Engineer: The target is a DUF2442 domain-containing protein from Gammaproteobacteria: MTARLIAAWPLERYQIWLAYADGTEGAVDLEDQLAPWSLEPLRDLREFRRLKLDRGQNLLVWPNGIELDPTVLHREIKLRRRRKRVGFR

The starting nanobody, numbered sequentially along its chain, is: QVQLQESGGGLVQPGGSLTLSCAASGYTSSLVVFGWFRQAPGKENEGVAAINTQEGRATYADSVKGRFTISRDNAKDTVYLRMNSLKPEDTAIYYCASPSDDDDDVDGTQYWGQGTQVTVSS

A model of the two together, with the target as the first chain:
Amino acid sequence: MTARLIAAWPLERYQIWLAYADGTEGAVDLEDQLAPWSLEPLRDLREFRRLKLDRGQNLLVWPNGIELDPTVLHREIKLRRRRKRVGFR
Amino acid sequence: QVQLQESGGGLVQPGGSLTLSCAASGYTSSLVVFGWFRQAPGKENEGVAAINTQEGRATYADSVKGRFTISRDNAKDTVYLRMNSLKPEDTAIYYCASPSDDDDDVDGTQYWGQGTQVTVSS
Repeated sequence: MTARLIAAWPLERYQIWLAYADGTEGAVDLEDQLAPWSLEPLRDLREFRRLKLDRGQNLLVWPNGIELDPTVLHREIKLRRRRKRVGFR
Repeated sequence: QVQLQESGGGLVQPGGSLTLSCAASGYTSSLVVFGWFRQAPGKENEGVAAINTQEGRATYADSVKGRFTISRDNAKDTVYLRMNSLKPEDTAIYYCASPSDDDDDVDGTQYWGQGTQVTVSS
């Protein structure tokens, strides 16, 4: 299955709205995923908001060279929709 | 080739309302996602609202949730942003965007309008 990303748009703080070719869409908050030291530069919101979609590689990329594979986020959005978590932010 | 054109901006008092329009023209049949973005003076561009027109689900930035509504006219290639309870902090140039279906754009470039100014001031 191909989780091809068609849009990745920064909202507020570390939230990103993601839309995929299969119609899956949702907002994810990446704040907790930026805890590792290698990702610490993205905690600067000015840098975080410069994310771009590399359509050729199907990656989220930042100008500082950090890359993130959107397939994990696609799976996470689908799991949230199936669970219908009440009160989950 | 796709063109996006915003309209509806203006000057309003705090607590006021405006509705922005984004008219898409050209080869629009592949446009399934639209977003509204804004840029205040000296600040980074930020997403305000997004809609998947095929699924109908809308997503909002927390600062505008409950005050702004993004929608699409089913009969036209037009997307709207209805803005209520406007605050001075909403002052910005508002841009409409949609993902490019251009096969040579590996960076995920989006079609952008020229922007429409919204000023909220007493």

Where do they meet?

Analyst: Mainly on target strands bearing I6, W9, W17, E12 and E25, with helical R49 and loop residue R55 also involved. The nanobody uses all three CDRs and its framework. Every structure and binding outcome here is computed, not measured.

Engineer: What does the substitution V33A in CDR1 do?

Analyst: Predicted affinity holds about level, so the baseline stays. Valine lies against target I6, W9 and W17, while alanine reaches only W17, and binder V106 loses its backbone hydrogen bond to target R55. Those contacts appear dispensable here.

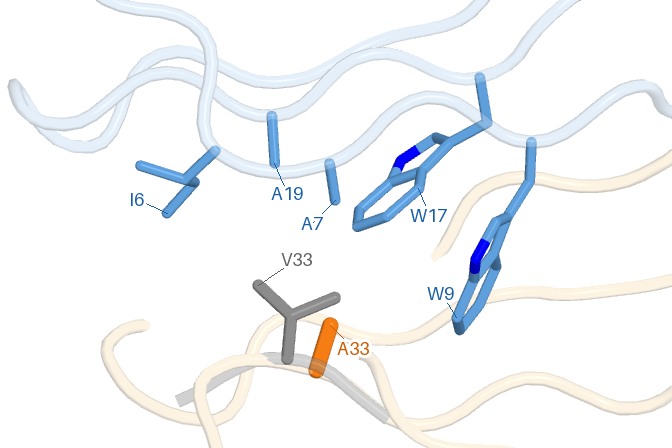
V33A beside target I6, W9 and W17, with the old side chain gray, the new one orange and target residues blue. Throughout, dashed lines are the polar contacts of just the one model drawn; some don't hold up in repeat predictions, and the text doesn't count them.

Engineer: And V33M?

Analyst: It scores level with the baseline and is not kept. The longer methionine trades target I6 and W9 for A19 and E25 while holding W17, apparently an even exchange.

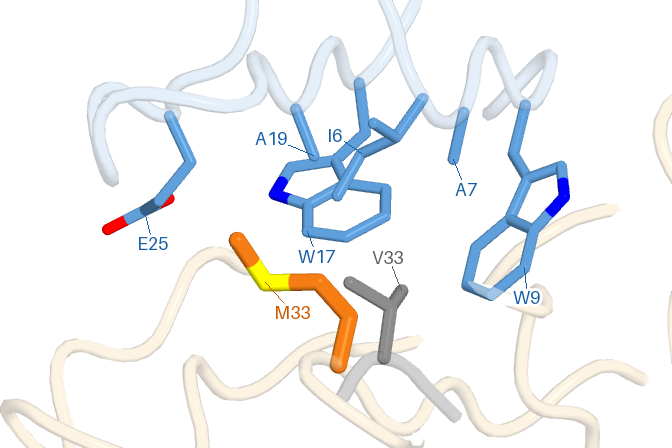
V33M with target I6, W9, W17, A19 and E25.

Engineer: How about G35W/D107H?

Analyst: The pair is predicted to weaken binding and is dropped. In the baseline, CDR1's G35 grazes target W9 and CDR3's D107 grazes target L53. The variant has no reliable placement, so crowding by tryptophan is only a guess.

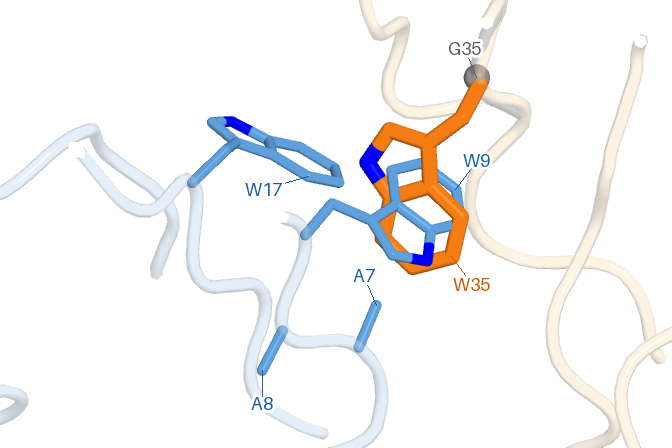
G35W overlaid on the earlier pose, near target W9 and W17.

Engineer: What comes of S30G/D101L/T109D?

Analyst: The modelled interface improves, and this becomes the baseline. In CDR3, D101 only brushed target R55, whereas leucine rests on target I6, a natural hydrophobic partner. Binder D102 and D105 gain backbone hydrogen bonds to R55. Positions 30 and 109 make no lasting contact before or after, though no substitution can be credited alone.

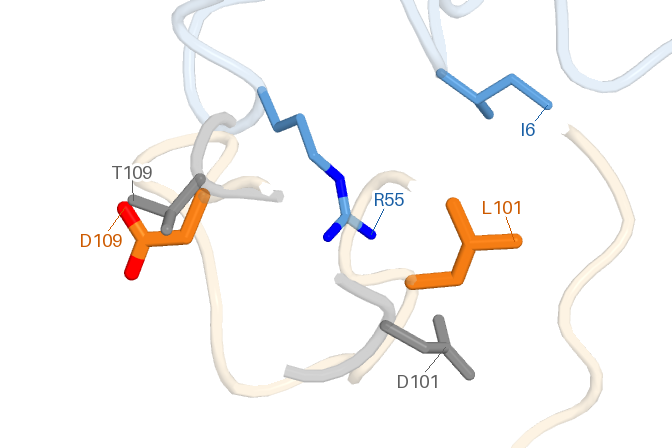
D101L and T109D with target I6 and R55.

Engineer: What about V32T/G35I/R57I?

Analyst: Predicted affinity falls sharply, and the set is discarded. Binder V32 and G35 only skim target I6 and W9, but CDR2's R57 forms a salt bridge with target E25 that isoleucine cannot make. That loss may contribute, although the variant's position is too uncertain to tell.

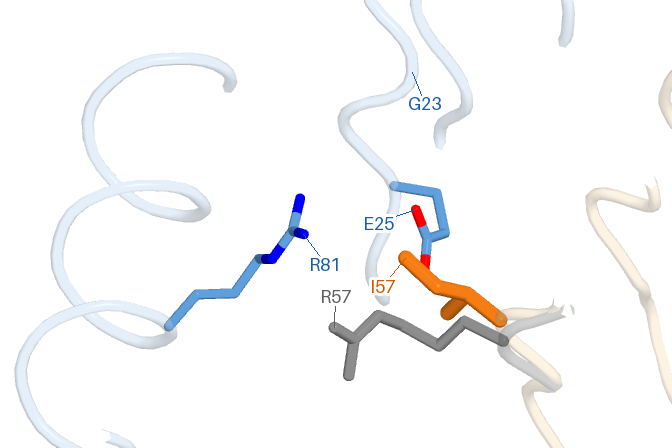
R57I overlaid on the earlier pose, with target G23, E25 and R81.

Engineer: And G35A/N52F?

Analyst: It ties in silico, leaving the baseline in place. Alanine adds packing on target W9. In CDR2, N52 hydrogen-bonds to the backbone of target G23, while phenylalanine lies across target A19, G23 and E25. Binder R57 and T59 gain hydrogen bonds, but binder E55 loses its salt bridge to target R81, so the changes may cancel.

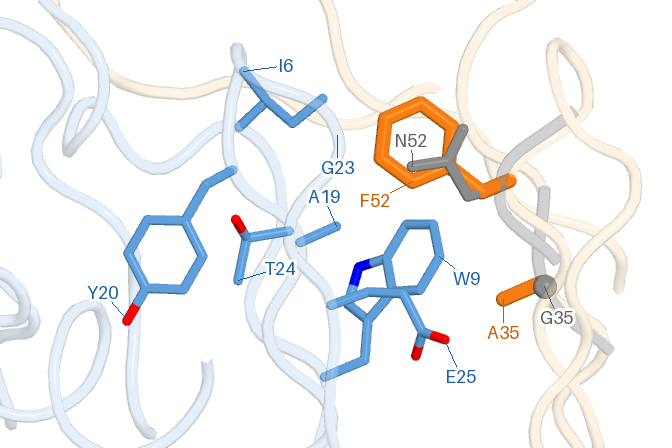
N52F and G35A with target W9, A19, G23 and E25.

Engineer: What does T59Y do in CDR2?

Analyst: It scores far below the baseline and is rejected. Threonine both rests on and hydrogen-bonds to target W17. With tyrosine no dependable complex emerges, which suggests that a large ring does not fit there.

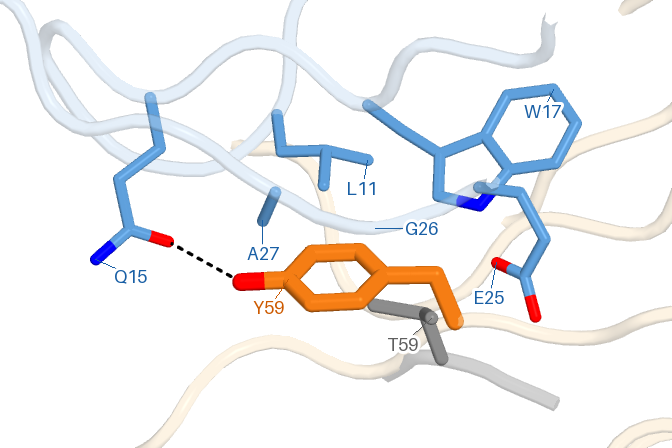
T59Y with target L11, Q15, W17 and E25.

Engineer: And G108D in CDR3?

Analyst: It underperforms in silico, so glycine stays. Light contact shifts from target L53 and R55 to K52 and L53, while binder D105 and V106 lose their backbone hydrogen bonds to the target's R55 loop. Glycine may permit a loop shape that aspartate disfavors.

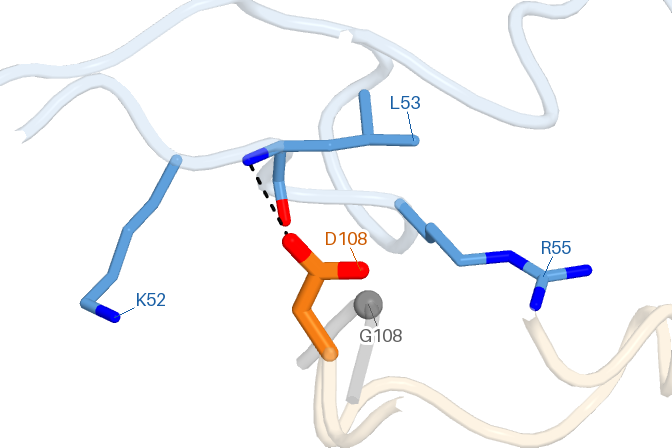
G108D with target K52, L53 and R55.

Engineer: How does I51L/L101Q/D105G fare?

Analyst: Predicted binding is essentially unchanged, and the baseline stands. Binder position 51 loses a faint touch on target W17, and 101 gives up target I6 to brush R55. The backbone bonds from binder 105 and 106 vanish too, so losing them need not be costly and may not explain the previous round.

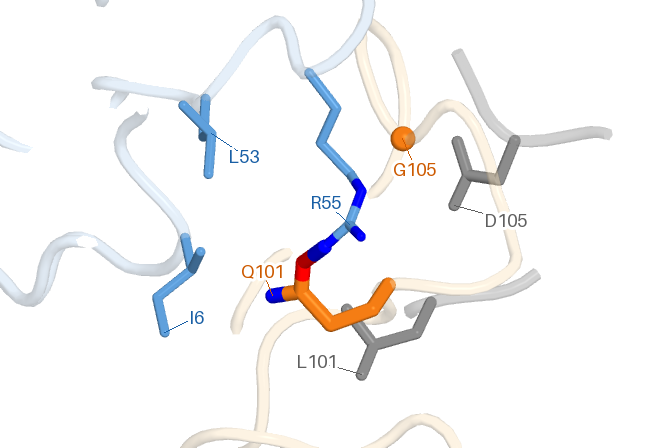
D105G and L101Q with target I6, L53 and R55, the old binder overlaid on the new pose.

Engineer: What about V32I/V33T/D107P?

Analyst: The modelled interface deteriorates badly, and none is kept. Baseline V33 sits on target W9 and W17, while V32 and D107 are peripheral. Threonine adds polarity and proline constrains the backbone, but with no trustworthy pose the cause is unresolved.

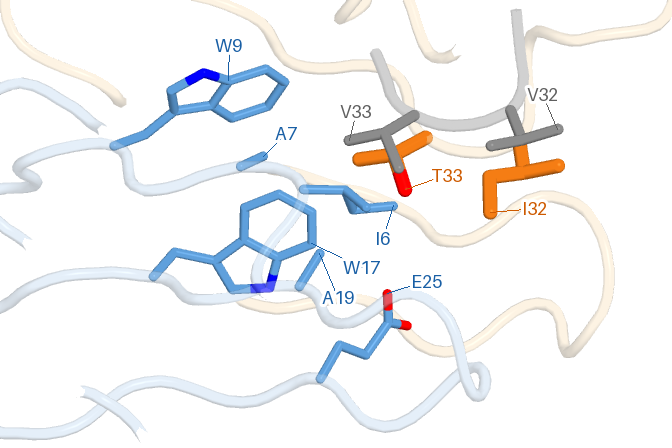
V33T and V32I with target I6, W9 and W17.

Engineer: And A50Q/T59Q/D105N?

Analyst: This is predicted to weaken binding greatly and is set aside. CDR2's A50 nestles against target W9 and W17, T59 against W17, and D105 bonds to target R55. The variant cannot be placed reliably, but long polar glutamines may fit poorly against those rings.

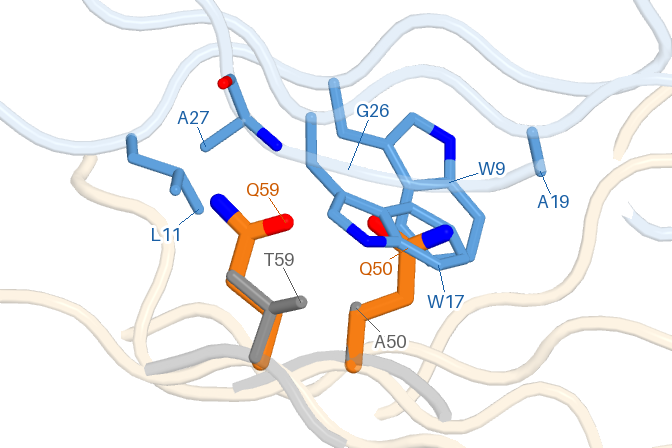
T59Q and A50Q overlaid on the earlier pose, with target W9, L11 and W17.

Engineer: What does D105Q do alone?

Analyst: It scores below the baseline and is dropped, with its docking uncertain. Aspartate's bond to target R55 uses the binder backbone, which glutamine retains, so the contacts offer no clear explanation.

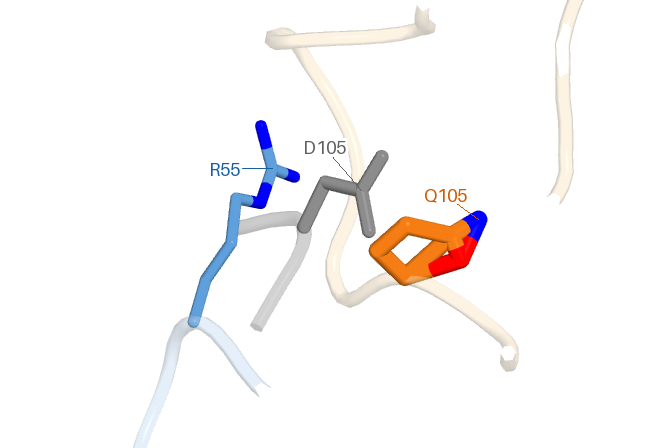
D105Q with target R55.

Engineer: How about V33A/Q54L/L101Q?

Analyst: Predicted affinity falls, so the baseline holds. Binder V33 and L101 supply packing on target W9, W17 and I6, while CDR2's Q54 has no stable contact. V33A and L101Q each appeared in neutral rounds, so their combination or Q54L could be responsible. No credible pose settles it.

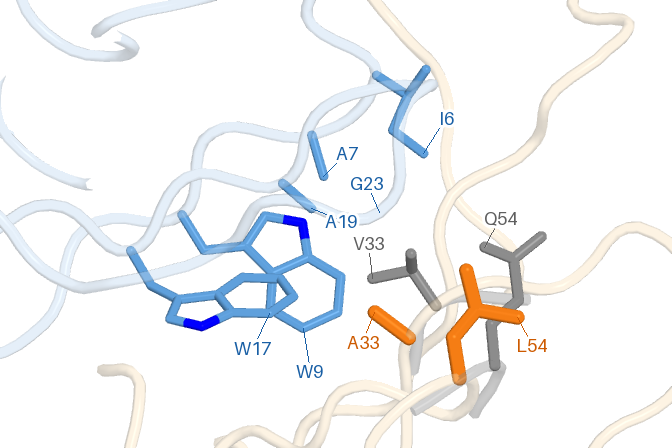
V33A and Q54L with target I6, W9, W17 and G23.

Engineer: And E55D/D105W?

Analyst: The pair outperforms in silico and becomes the baseline. Shortening CDR2's E55 removes both a likely repulsion with target E25 and a salt bridge with target R81. W105 trades the bond to target R55 for a light touch on target K52. The pose shifts: framework F37 gains target P10, G47 moves its backbone bond from target P10 to L11, and R57 replaces N52 in bonding to target G23. The gain may lie in this reseating.

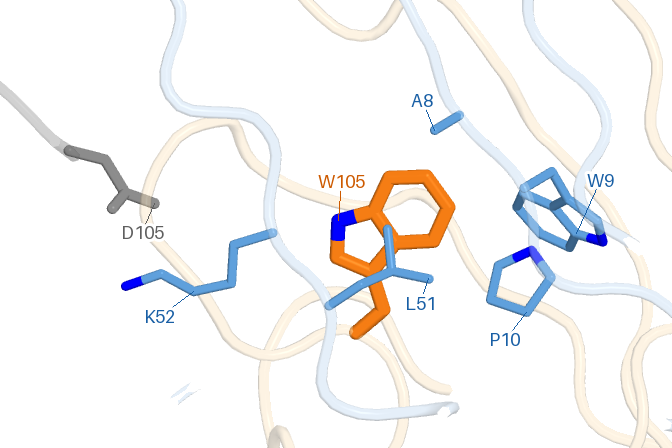
D105W with target W9, P10, L51 and K52, the old binder overlaid on the new pose.

Engineer: What follows from W105V?

Analyst: Predicted affinity drops steeply, so tryptophan stays. Its contact with target K52 looks slight, yet valine leaves no convincing pose. The large ring may support the shifted arrangement in a way the contacts do not reveal.

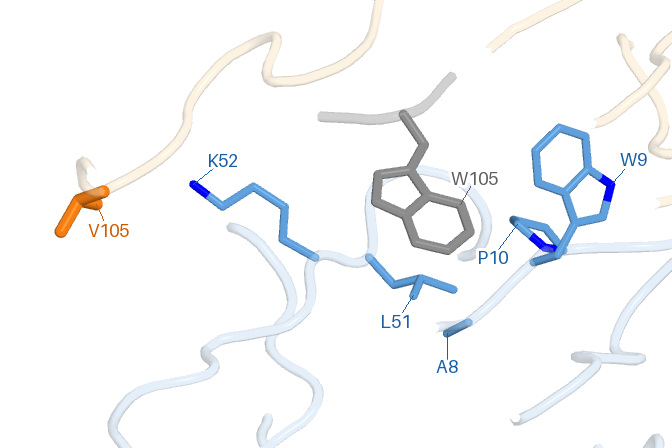
W105V overlaid on the earlier pose, with target W9, L51 and K52.

Engineer: And N52L?

Analyst: It scores far above the baseline and replaces it. Asparagine now only grazes target W17, whereas leucine settles onto W17 and A19. Binder R57 gains hydrogen bonds to the backbone of target Y20 and T24, although it leaves E25 and binder V33 leaves W17. Leucine seems to suit this nonpolar patch. The earlier phenylalanine brought no gain, but had a different shape and background.

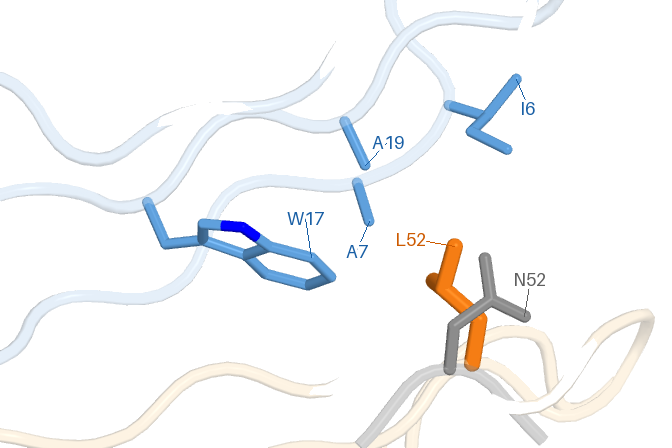
N52L with target W17 and A19.

Engineer: What about G35P/A50V/L101D?

Analyst: The modelled interface deteriorates severely, and the set is rejected. Proline presses on target W9, binder position 50 switches from W9 to W17, and aspartate loses leucine's packing on target R55. The pose moves, costing binder L52 its contact with target A19 and R57 its bond to target Y20. Added bulk near the tryptophans may displace the nanobody.

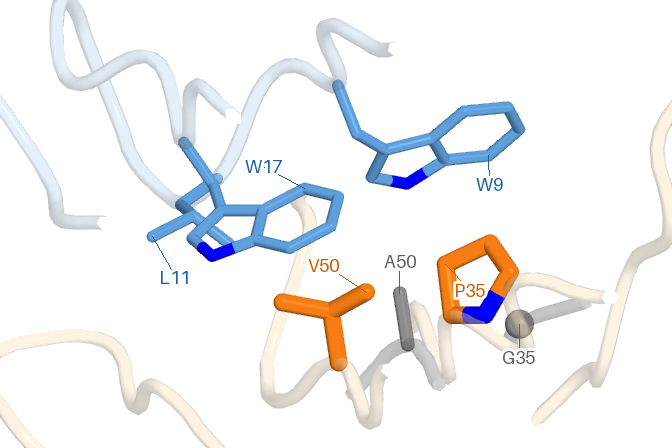
A50V and G35P with target W9, L11 and W17.

Engineer: And V33T/A97R/D104T?

Analyst: It underperforms heavily in silico and is not kept. Binder position 33 moves from target A7 and W9 to L11 and W17. CDR3's A97 only skimmed W9, while arginine reaches W17 and forms a salt bridge with target E25. Position 104 drifts from target L53 and D54 toward K84. In this shifted pose binder R57 loses its bonds to target Y20 and T24, which the new bridge apparently cannot offset.

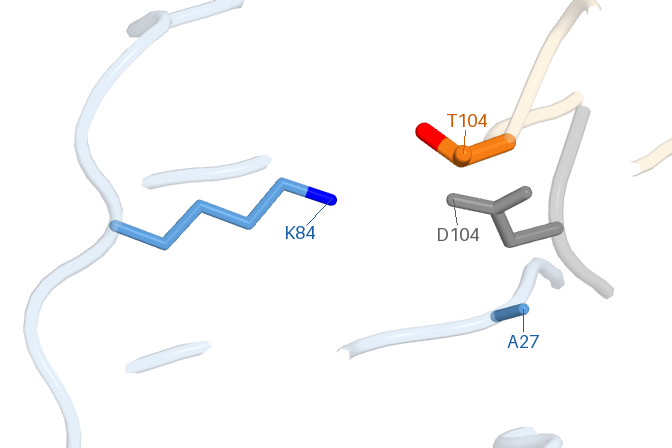
D104T with target A27 and K84, the old binder overlaid on the new pose.

Engineer: How does G35I/L52I/P99S do?

Analyst: It scores far below the baseline and is discarded, with no secure placement. The substitutions enlarge binder position 35 beside target W9, reshape the side chain on target W17 and A19, and remove CDR3's proline from W9. Any of these could matter.

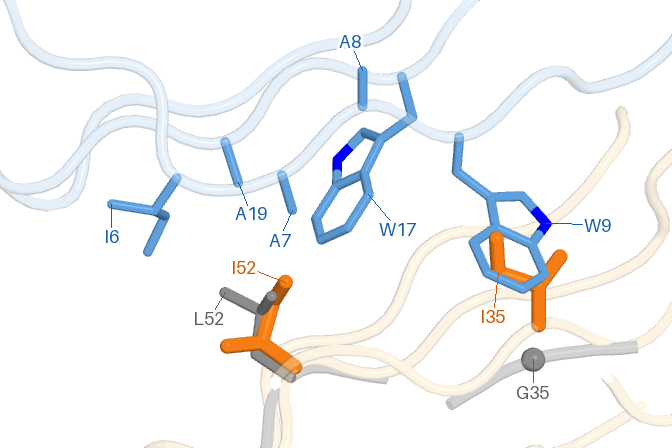
L52I and G35I overlaid on the earlier pose, with target W9, W17 and A19.

Engineer: Which design comes out best?

Analyst: The one carrying S30G/N52L/E55D/D101L/D105W/T109D, which has a confidently modelled interface and is predicted to bind far better than the start: QVQLQESGGGLVQPGGSLTLSCAASGYTSGLVVFGWFRQAPGKENEGVAAILTQDGRATYADSVKGRFTISRDNAKDTVYLRMNSLKPEDTAIYYCASPSLDDDWVDGDQYWGQGTQVTVSS

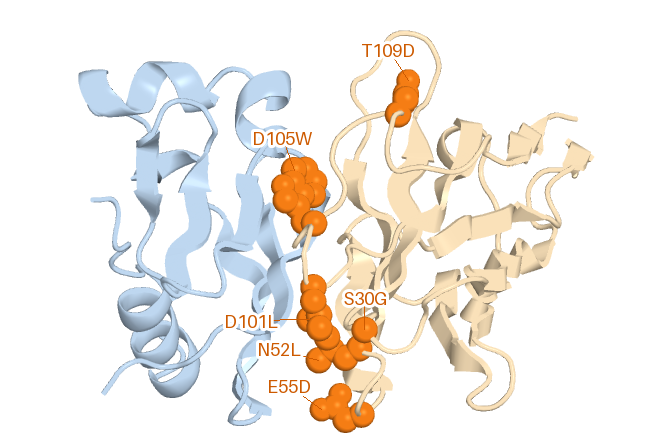
The final complex, with the target pale blue, the binder pale orange and side chains differing from the start as orange spheres.

Engineer: So what does this target want?

Analyst: The predictions favor close, mostly nonpolar cover for its tryptophans: binder V33, F37, A50 and P99 on target W9, with L52 and compact T59 on W17. Leucine at 52, also reaching target A19, is the clearest single gain. Around that core, binder R57 bonds to the backbone of target Y20, G23 and T24, and framework G47 and S63 bond to target L11 and E12. In CDR3, L101 and W105 lie on target R55 and K52, and D107 pairs with target R50.

The predictions disfavor tyrosine at binder 59, aspartate at 108, and glutamine or valine at 105. Anything larger than alanine at 35 or 50 also looks risky, although that evidence comes only from combined substitutions.